# An antibody Fv against a bacterial transcriptional regulator

The binder covers a largely hydrophobic helix of a bacterial transcriptional regulator, the polar loop leading into it, and a neighbouring patch near the target's N-terminus. It is an antibody Fv with a heavy chain (HC) and a light chain (LC), each numbered sequentially. All structures and outcomes described here are computational predictions, not measurements.

Target: MKKCSEQSLTDLGTRVRRARLAKGYSQDDFAERCGLHRTYIGSIERGERNFTVLNLIKIAKALDTSVGDLFGDKTSSDQE

Starting design: VH: EVQLQQSGAELVRPGALVKLSCKASGFAVIDYVIHWVKQRPEQGLELIGWIYLGLDLVIYDPKFQDKASITADTSSNTAYLQLSSLTSEDTAVYYCARLDENYRHYWGQGTTLTVSS VL: DIKMTQSPSSMSASLGESVTITCKASRDIEKYLSWYQQKPWKSPKTLIYYADNLDDGVPSRFSGSGSGQDYSLTISSLESDDTATYYCLQLASVLPTFGSGTKLELK

This is the structural model for those sequences.
Amino acid sequence: MKKCSEQSLTDLGTRVRRARLAKGYSQDDFAERCGLHRTYIGSIERGERNFTVLNLIKIAKALDTSVGDLFGDKTSSDQE
Amino acid sequence: EVQLQQSGAELVRPGALVKLSCKASGFAVIDYVIHWVKQRPEQGLELIGWIYLGLDLVIYDPKFQDKASITADTSSNTAYLQLSSLTSEDTAVYYCARLDENYRHYWGQGTTLTVSS
Amino acid sequence: DIKMTQSPSSMSASLGESVTITCKASRDIEKYLSWYQQKPWKSPKTLIYYADNLDDGVPSRFSGSGSGQDYSLTISSLESDDTATYYCLQLASVLPTFGSGTKLELK
């Protein structure tokens, strides 16, 4: 189990947006895949809304990515 | 029925390490968030952190990041809290709690940890 | 992180009275707030989830309300069994935080 560092809402939102775009999903398609409202996804990506525990899990599952990539080391992100 | 059965009371010396367990029944531990909560004598509730095993995800309160290690095991259907470098400040009751899809908690009975010289 | 300010820290009230306990969040938590009752030597018991939904088996004299940053737990028609400490918890962020608790005693 990886320990995740604390992240600002802006950093998390940016990482979610990047991961969504890498999958080729529109915000509308991504919201449907998460089972979340599209305005929530937009707000999350802009760092304007809280990530609840359960919504973080829904987002991570829809992106099929480790949560480490969302919370992870900025050095690792630079190498991808 | 959802149940969380926590391990028995522990009496340990300062500087030791302890691993507390939280055995789940009525649900699979891999499918739910498990919180760990600390309560010192006559004090309030503090979140230590939580685990979602289905994504290998563990989140800690920064206060506990160097004190606690949260793990879980699907074969035993059990979550664990390991505490290291114990001091008298670690004397507390430790609870596990399952969070469901409606943000409801189901609580274990708690484990009393006493750290004494 | 989201700070929760719970008040009062303690209170006394008479049987049959109504009391209100409040929690204020440092930012909008969108009703992701729960309330717990804890009696001495017992684990916490869930009372309210998502600001205003009663958990199973909780008497209807308990009610929750609020939105945004401001939330309340109201206990009407107090009974002696209501002597306990009450906590709120915000679940709006990846790191939930508890209020400091309110100790309620019956006169």

Binder residues carry the prefix HC or LC, and residues without a prefix belong to the target. Each round mutates the working design, the best so far, and is judged against it.

## The heavy chain along the helix

Round 1 makes HC Y52G in CDR-H2, where the tyrosine rests against I57 and K61 and hydrogen-bonds to the lysine. The variant is predicted to be a severely compromised binder, and no reliable complex emerges. Glycine offers neither a ring for packing nor a hydroxyl, and it may also loosen the loop. The tyrosine stays.

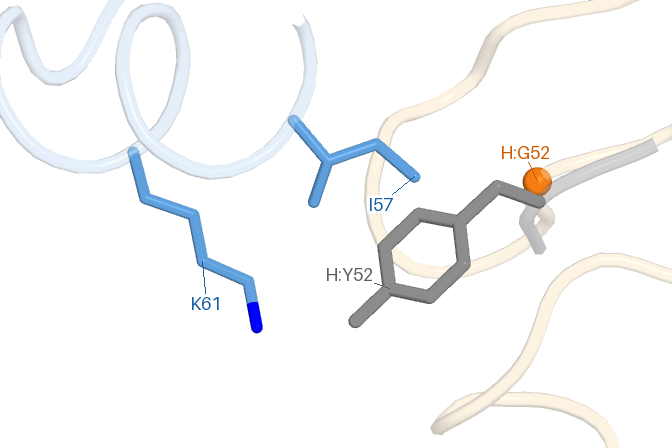
HC Y52G beside I57 and K61, overlaid on the earlier pose, with the old side chain gray, the new residue orange and target residues blue. Throughout, dashed lines are the polar contacts of just the one model drawn; the text goes by what most predictions agree on, which may be fewer bonds.

Round 2 combines HC Y52G with HC L57I and HC V58G. HC L57 lies against V67, and HC V58 against M1. There is reason to expect much weaker binding, again without a dependable pose. Removing the tyrosine is enough to cause this, so the round says little about the other mutations, and none is kept.

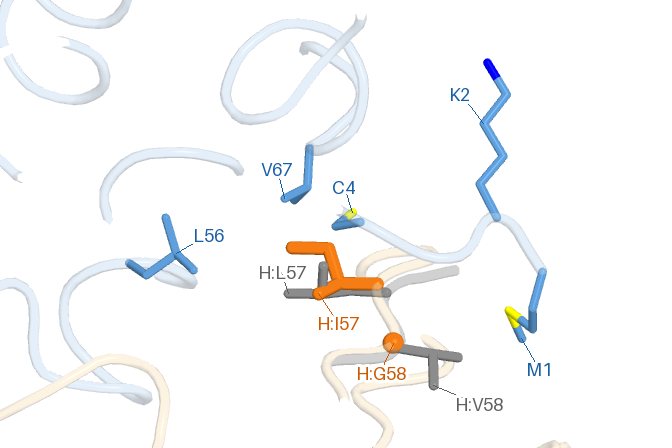
HC L57I and HC V58G, overlaid on the earlier pose, near M1, C4, L56 and V67.

Round 3 turns to CDR-H3 with HC Y103V. This tyrosine hydrogen-bonds to T52 and packs against both T52 and L54. If the mutation is applied, binding is predicted to fall sharply, and the binder can no longer be placed with confidence. Valine is probably too short to span the site and cannot supply the side-chain hydrogen bond, so it is discarded.

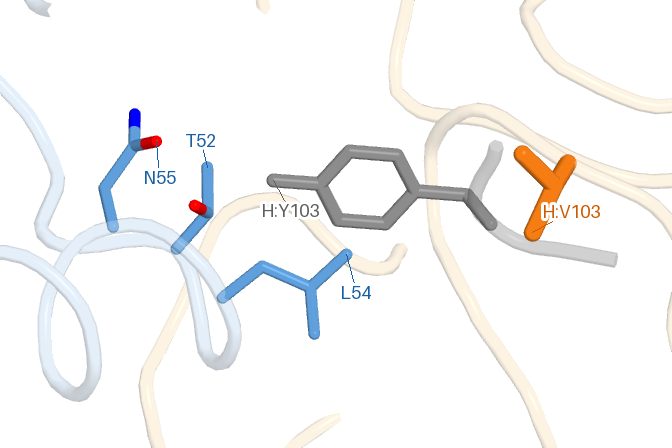
HC Y103V, overlaid on the earlier pose, near T52, L54 and N55.

## The patch near the target's N-terminus

Round 4 makes LC V94Y in CDR-L3. The valine touches F51 and L56, and its backbone hydrogen-bonds to that of F51. The model says the mutation strengthens the interface. Tyrosine preserves the backbone bond and the L56 contact, extends to L12 and F71, and hydrogen-bonds to the backbone of Q7. The ring appears to fill hydrophobic space beyond valine's reach, outweighing a new like-charge approach between LC D1 and E6. LC V94Y enters the working design.

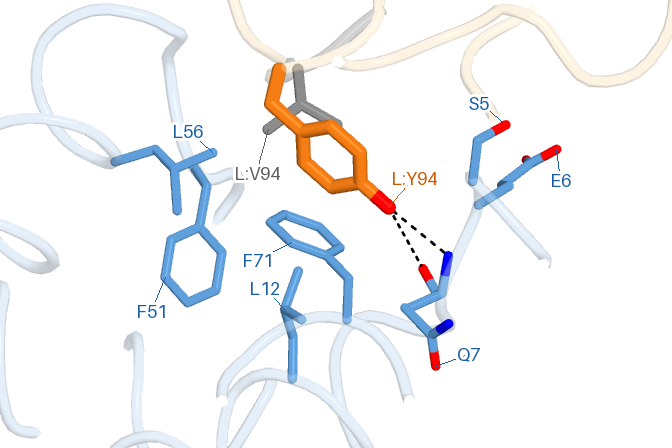
LC V94Y among Q7, L12, F51, L56 and F71.

Round 5 tests HC V58E, at a position that now has no steady contact with the target. The prediction is essentially no change in binding. The glutamate touches M1 and forms a backbone-to-backbone hydrogen bond with C4, but contacts with a probably mobile chain end may be worth little. The valine is retained.

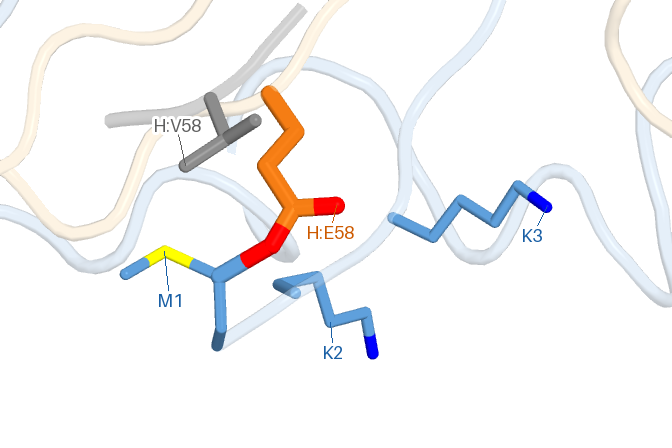
HC V58E near M1, K2 and K3.

## The loop around N50

Round 6 makes LC R27A in CDR-L1, removing an arginine that hydrogen-bonds to N50. The variant behaves in the model much like the working design, which stays as it is. Alanine makes no lasting contact and the backbone bond from LC D28 to N50 also disappears, while LC S93 comes to lie against N50. These hydrogen bonds may contribute little because water can replace them.

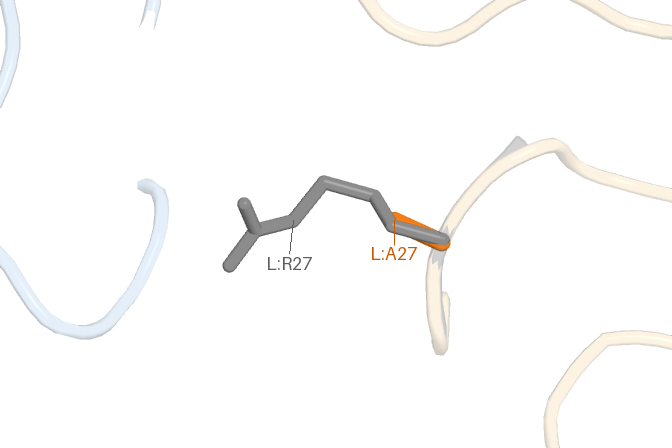
LC R27A, with the earlier binder overlaid on the new pose.

Round 7 introduces LC A92N. The alanine packs against N50 and shares a backbone hydrogen bond with T52. There is reason to expect binding that is neither stronger nor weaker. Asparagine keeps the T52 bond and forms its own with N50, which also gains LC S93 as a neighbour but loses its bonds to LC R27 and LC D28. This looks like an even exchange of polar partners, and it is not adopted.

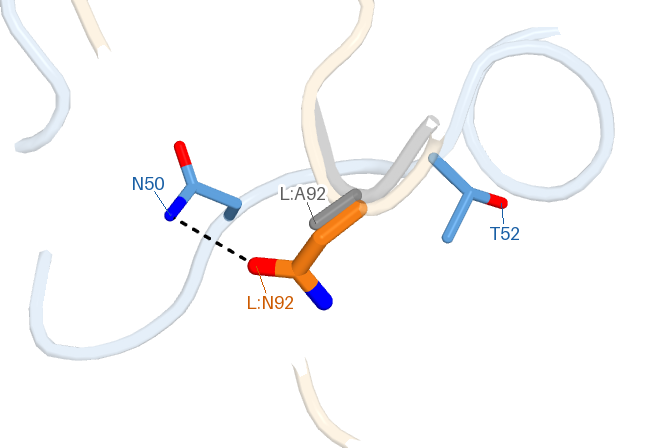
LC A92N beside N50 and T52.

Round 8 brings together HC V29I, HC E101D and LC A92G. HC V29 has no steady target contact, HC E101 grazes L54, and LC A92 meets N50 and T52 as before. With these applied, binding is expected to go down, so the set is dropped. HC I29 remains out of contact, while HC D101 hydrogen-bonds to T52 and packs against L54. LC G92 only brushes the loop and loses the backbone bond to T52, and N50 again exchanges LC R27 and LC D28 for LC S93. A more flexible CDR-L3 is a plausible cause, but no mutation is isolated.

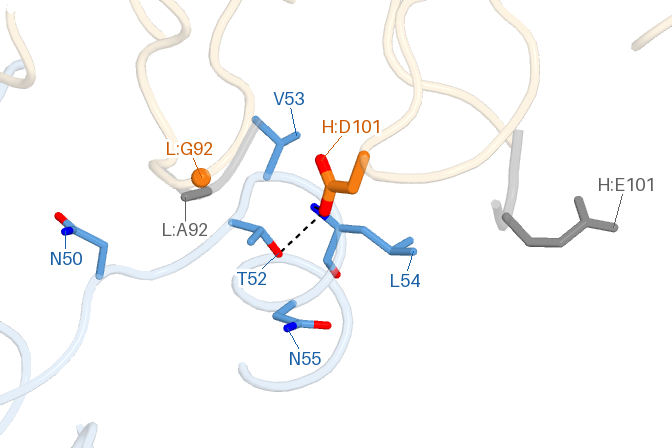
LC A92G and HC E101D near N50, T52, V53 and L54.

Round 9 makes LC D28E, where the aspartate reaches N50 through a backbone hydrogen bond. The model says the interface is left about as strong as before. The bond persists, as is reasonable when the side chain keeps its charge and merely lengthens. The working design is unchanged.

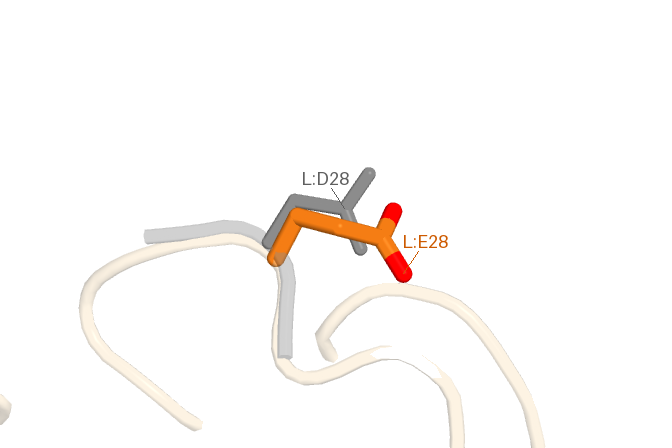
A close view of LC D28E.

## The hydrophobic face and its rim

Round 10 makes HC L57F, replacing the CDR-H2 leucine that touches V67. The prediction is a better binder. Phenylalanine keeps V67 and also covers L56, A60 and S66, so the gain probably comes from burying more of this mostly nonpolar surface. HC L57F joins LC V94Y in the working design.

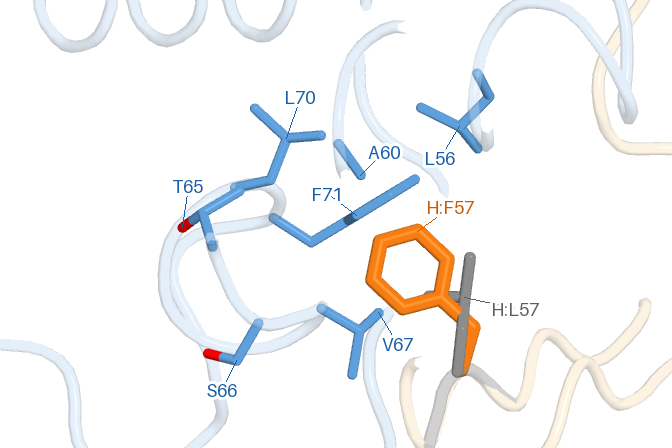
HC L57F against L56, A60, S66 and V67.

Round 11 tests LC Y94L. The tyrosine packs against L12, L56 and F71 and hydrogen-bonds to the backbones of Q7 and F51. The variant is modelled as a poorer binder. Leucine touches F51, L56 and F71 but misses L12 and both hydrogen bonds. Nearby, HC W50 loses L56, and HC F57 loses A60 and S66. Together with the valine result, this suggests that the site needs tyrosine's reach as well as hydrophobicity, and the tyrosine stays.

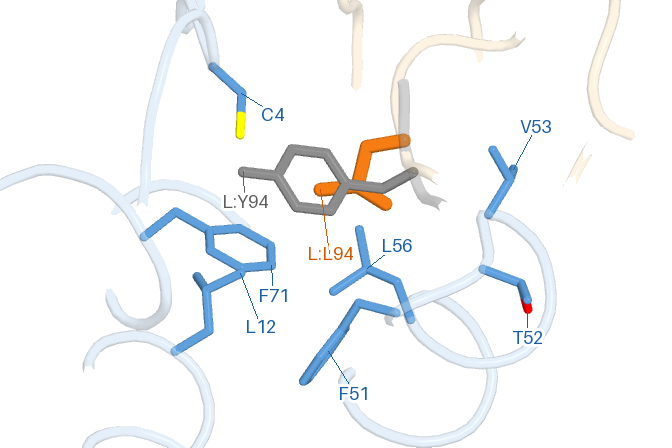
LC Y94L among L12, F51, L56 and F71.

Round 12 combines HC L55Y, HC E101D and LC A92G. HC L55 lies across I57, A60 and K61, HC E101 skims L54, and LC A92 contacts N50 and T52. There is reason to expect weaker binding, and the set is not kept. HC Y55 touches only K61, and HC D101 hardly meets L54. LC G92 again loses the T52 backbone bond, with the same reshuffling around N50. Since HC E101D and LC A92G also appear in round 8, suspicion falls on that pair, although their effects cannot be separated.

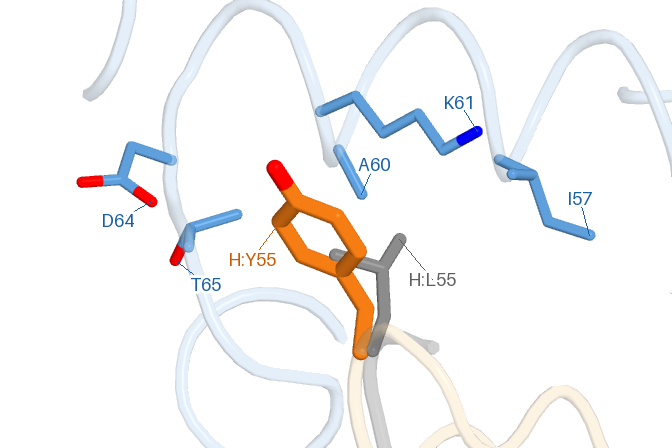
HC L55Y near I57, A60, K61 and T65.

Round 13 makes HC W50P, HC L99V and HC E101M. HC W50 covers V53 and L56, HC L99 covers V53 and L54, and HC E101 lightly touches L54. If these are applied, binding is predicted to drop steeply, leaving no trustworthy pose. Proline removes a large ring and may distort its strand, while valine shortens a central contact. Either could be responsible, and the methionine's effect is unknown. All are discarded.

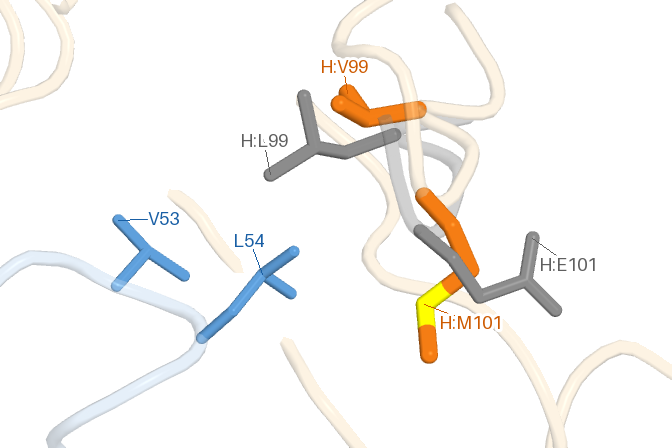
HC E101M and HC L99V, overlaid on the earlier pose, near V53 and L54.

Round 14 applies HC L55Q, HC F57I and HC Y103L. The old residues touch, respectively, I57, A60 and K61; L56, A60, S66 and V67; and T52 and L54. The model says the interface is greatly weakened, so none is kept. HC Q55 retains only K61, and HC I57 touches I57 and V67. HC L103 keeps L54 but loses T52, and LC A92 no longer packs against N50. Coverage thins at several sites together, and the loss at HC position 103 echoes round 3 without being proven the cause.

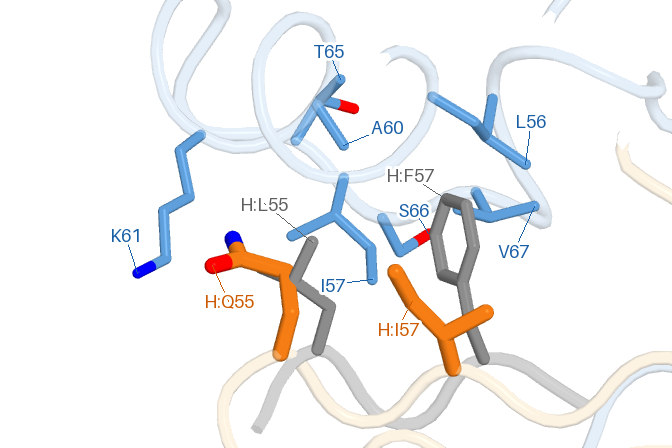
HC F57I and HC L55Q near L56, I57, A60, K61 and V67.

Round 15 combines HC L55Y, HC F57M and LC P96V. HC L55 and HC F57 have the contacts just described, and LC P96 rests on V53. The prediction is a better binder, and all three mutations are carried forward. HC Y55 packs against A60 and K61 and hydrogen-bonds to the backbones of A60 and T65. HC M57 covers L56, I57, A60 and V67. LC V96 has no steady contact, but LC Y94 gains V53 and HC W50 gains I57. Flexible methionine may let the tyrosine settle as it could not beside phenylalanine in round 12, though no single mutation can be credited.

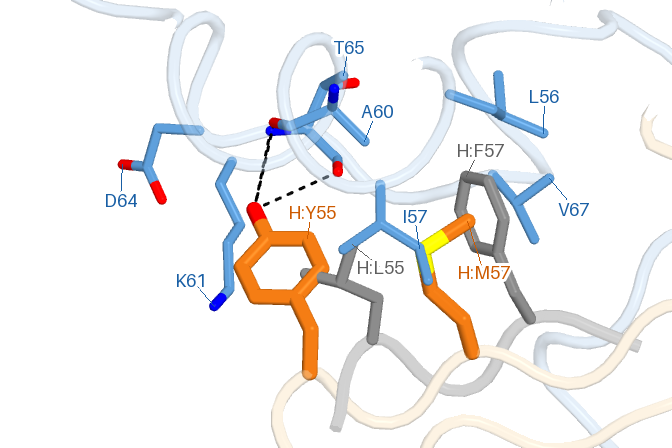
HC F57M and HC L55Y near L56, I57, A60, K61, T65 and V67.

## What the target asks of a binder

The best design is that of round 15, which differs from the start by HC L55Y, HC L57M, LC V94Y and LC P96V. It is predicted to bind far better than the starting design, with moderate confidence in the modelled interface.

Final design: VH: EVQLQQSGAELVRPGALVKLSCKASGFAVIDYVIHWVKQRPEQGLELIGWIYLGYDMVIYDPKFQDKASITADTSSNTAYLQLSSLTSEDTAVYYCARLDENYRHYWGQGTTLTVSS VL: DIKMTQSPSSMSASLGESVTITCKASRDIEKYLSWYQQKPWKSPKTLIYYADNLDDGVPSRFSGSGSGQDYSLTISSLESDDTATYYCLQLASYLVTFGSGTKLELK

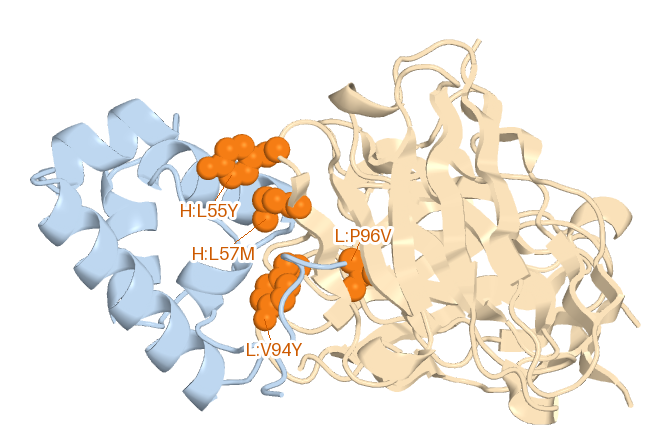
The final complex, with the target pale blue, the binder pale orange and side chains that differ from the start shown as orange spheres.

The predictions favor broad hydrophobic coverage of the helix from V53 to K61 and of the adjoining L12, V67 and F71. They favor tyrosine at HC position 52 against I57 and K61, at HC position 103 against T52 and L54, and at LC position 94, where it reaches L12 and F71. HC position 57 suits phenylalanine, or methionine when accompanied by HC Y55 and LC V96. HC W50 and HC L99 are best retained over V53, although they are tested only in combination.

The backbone hydrogen bonds from CDR-L3 to F51 and T52 also appear worth preserving, whereas rearranging polar contacts around N50 or adding contacts at the N-terminal tip brings no predicted gain. The changes to avoid are smaller side chains in place of those three tyrosines, and LC A92G together with HC E101D.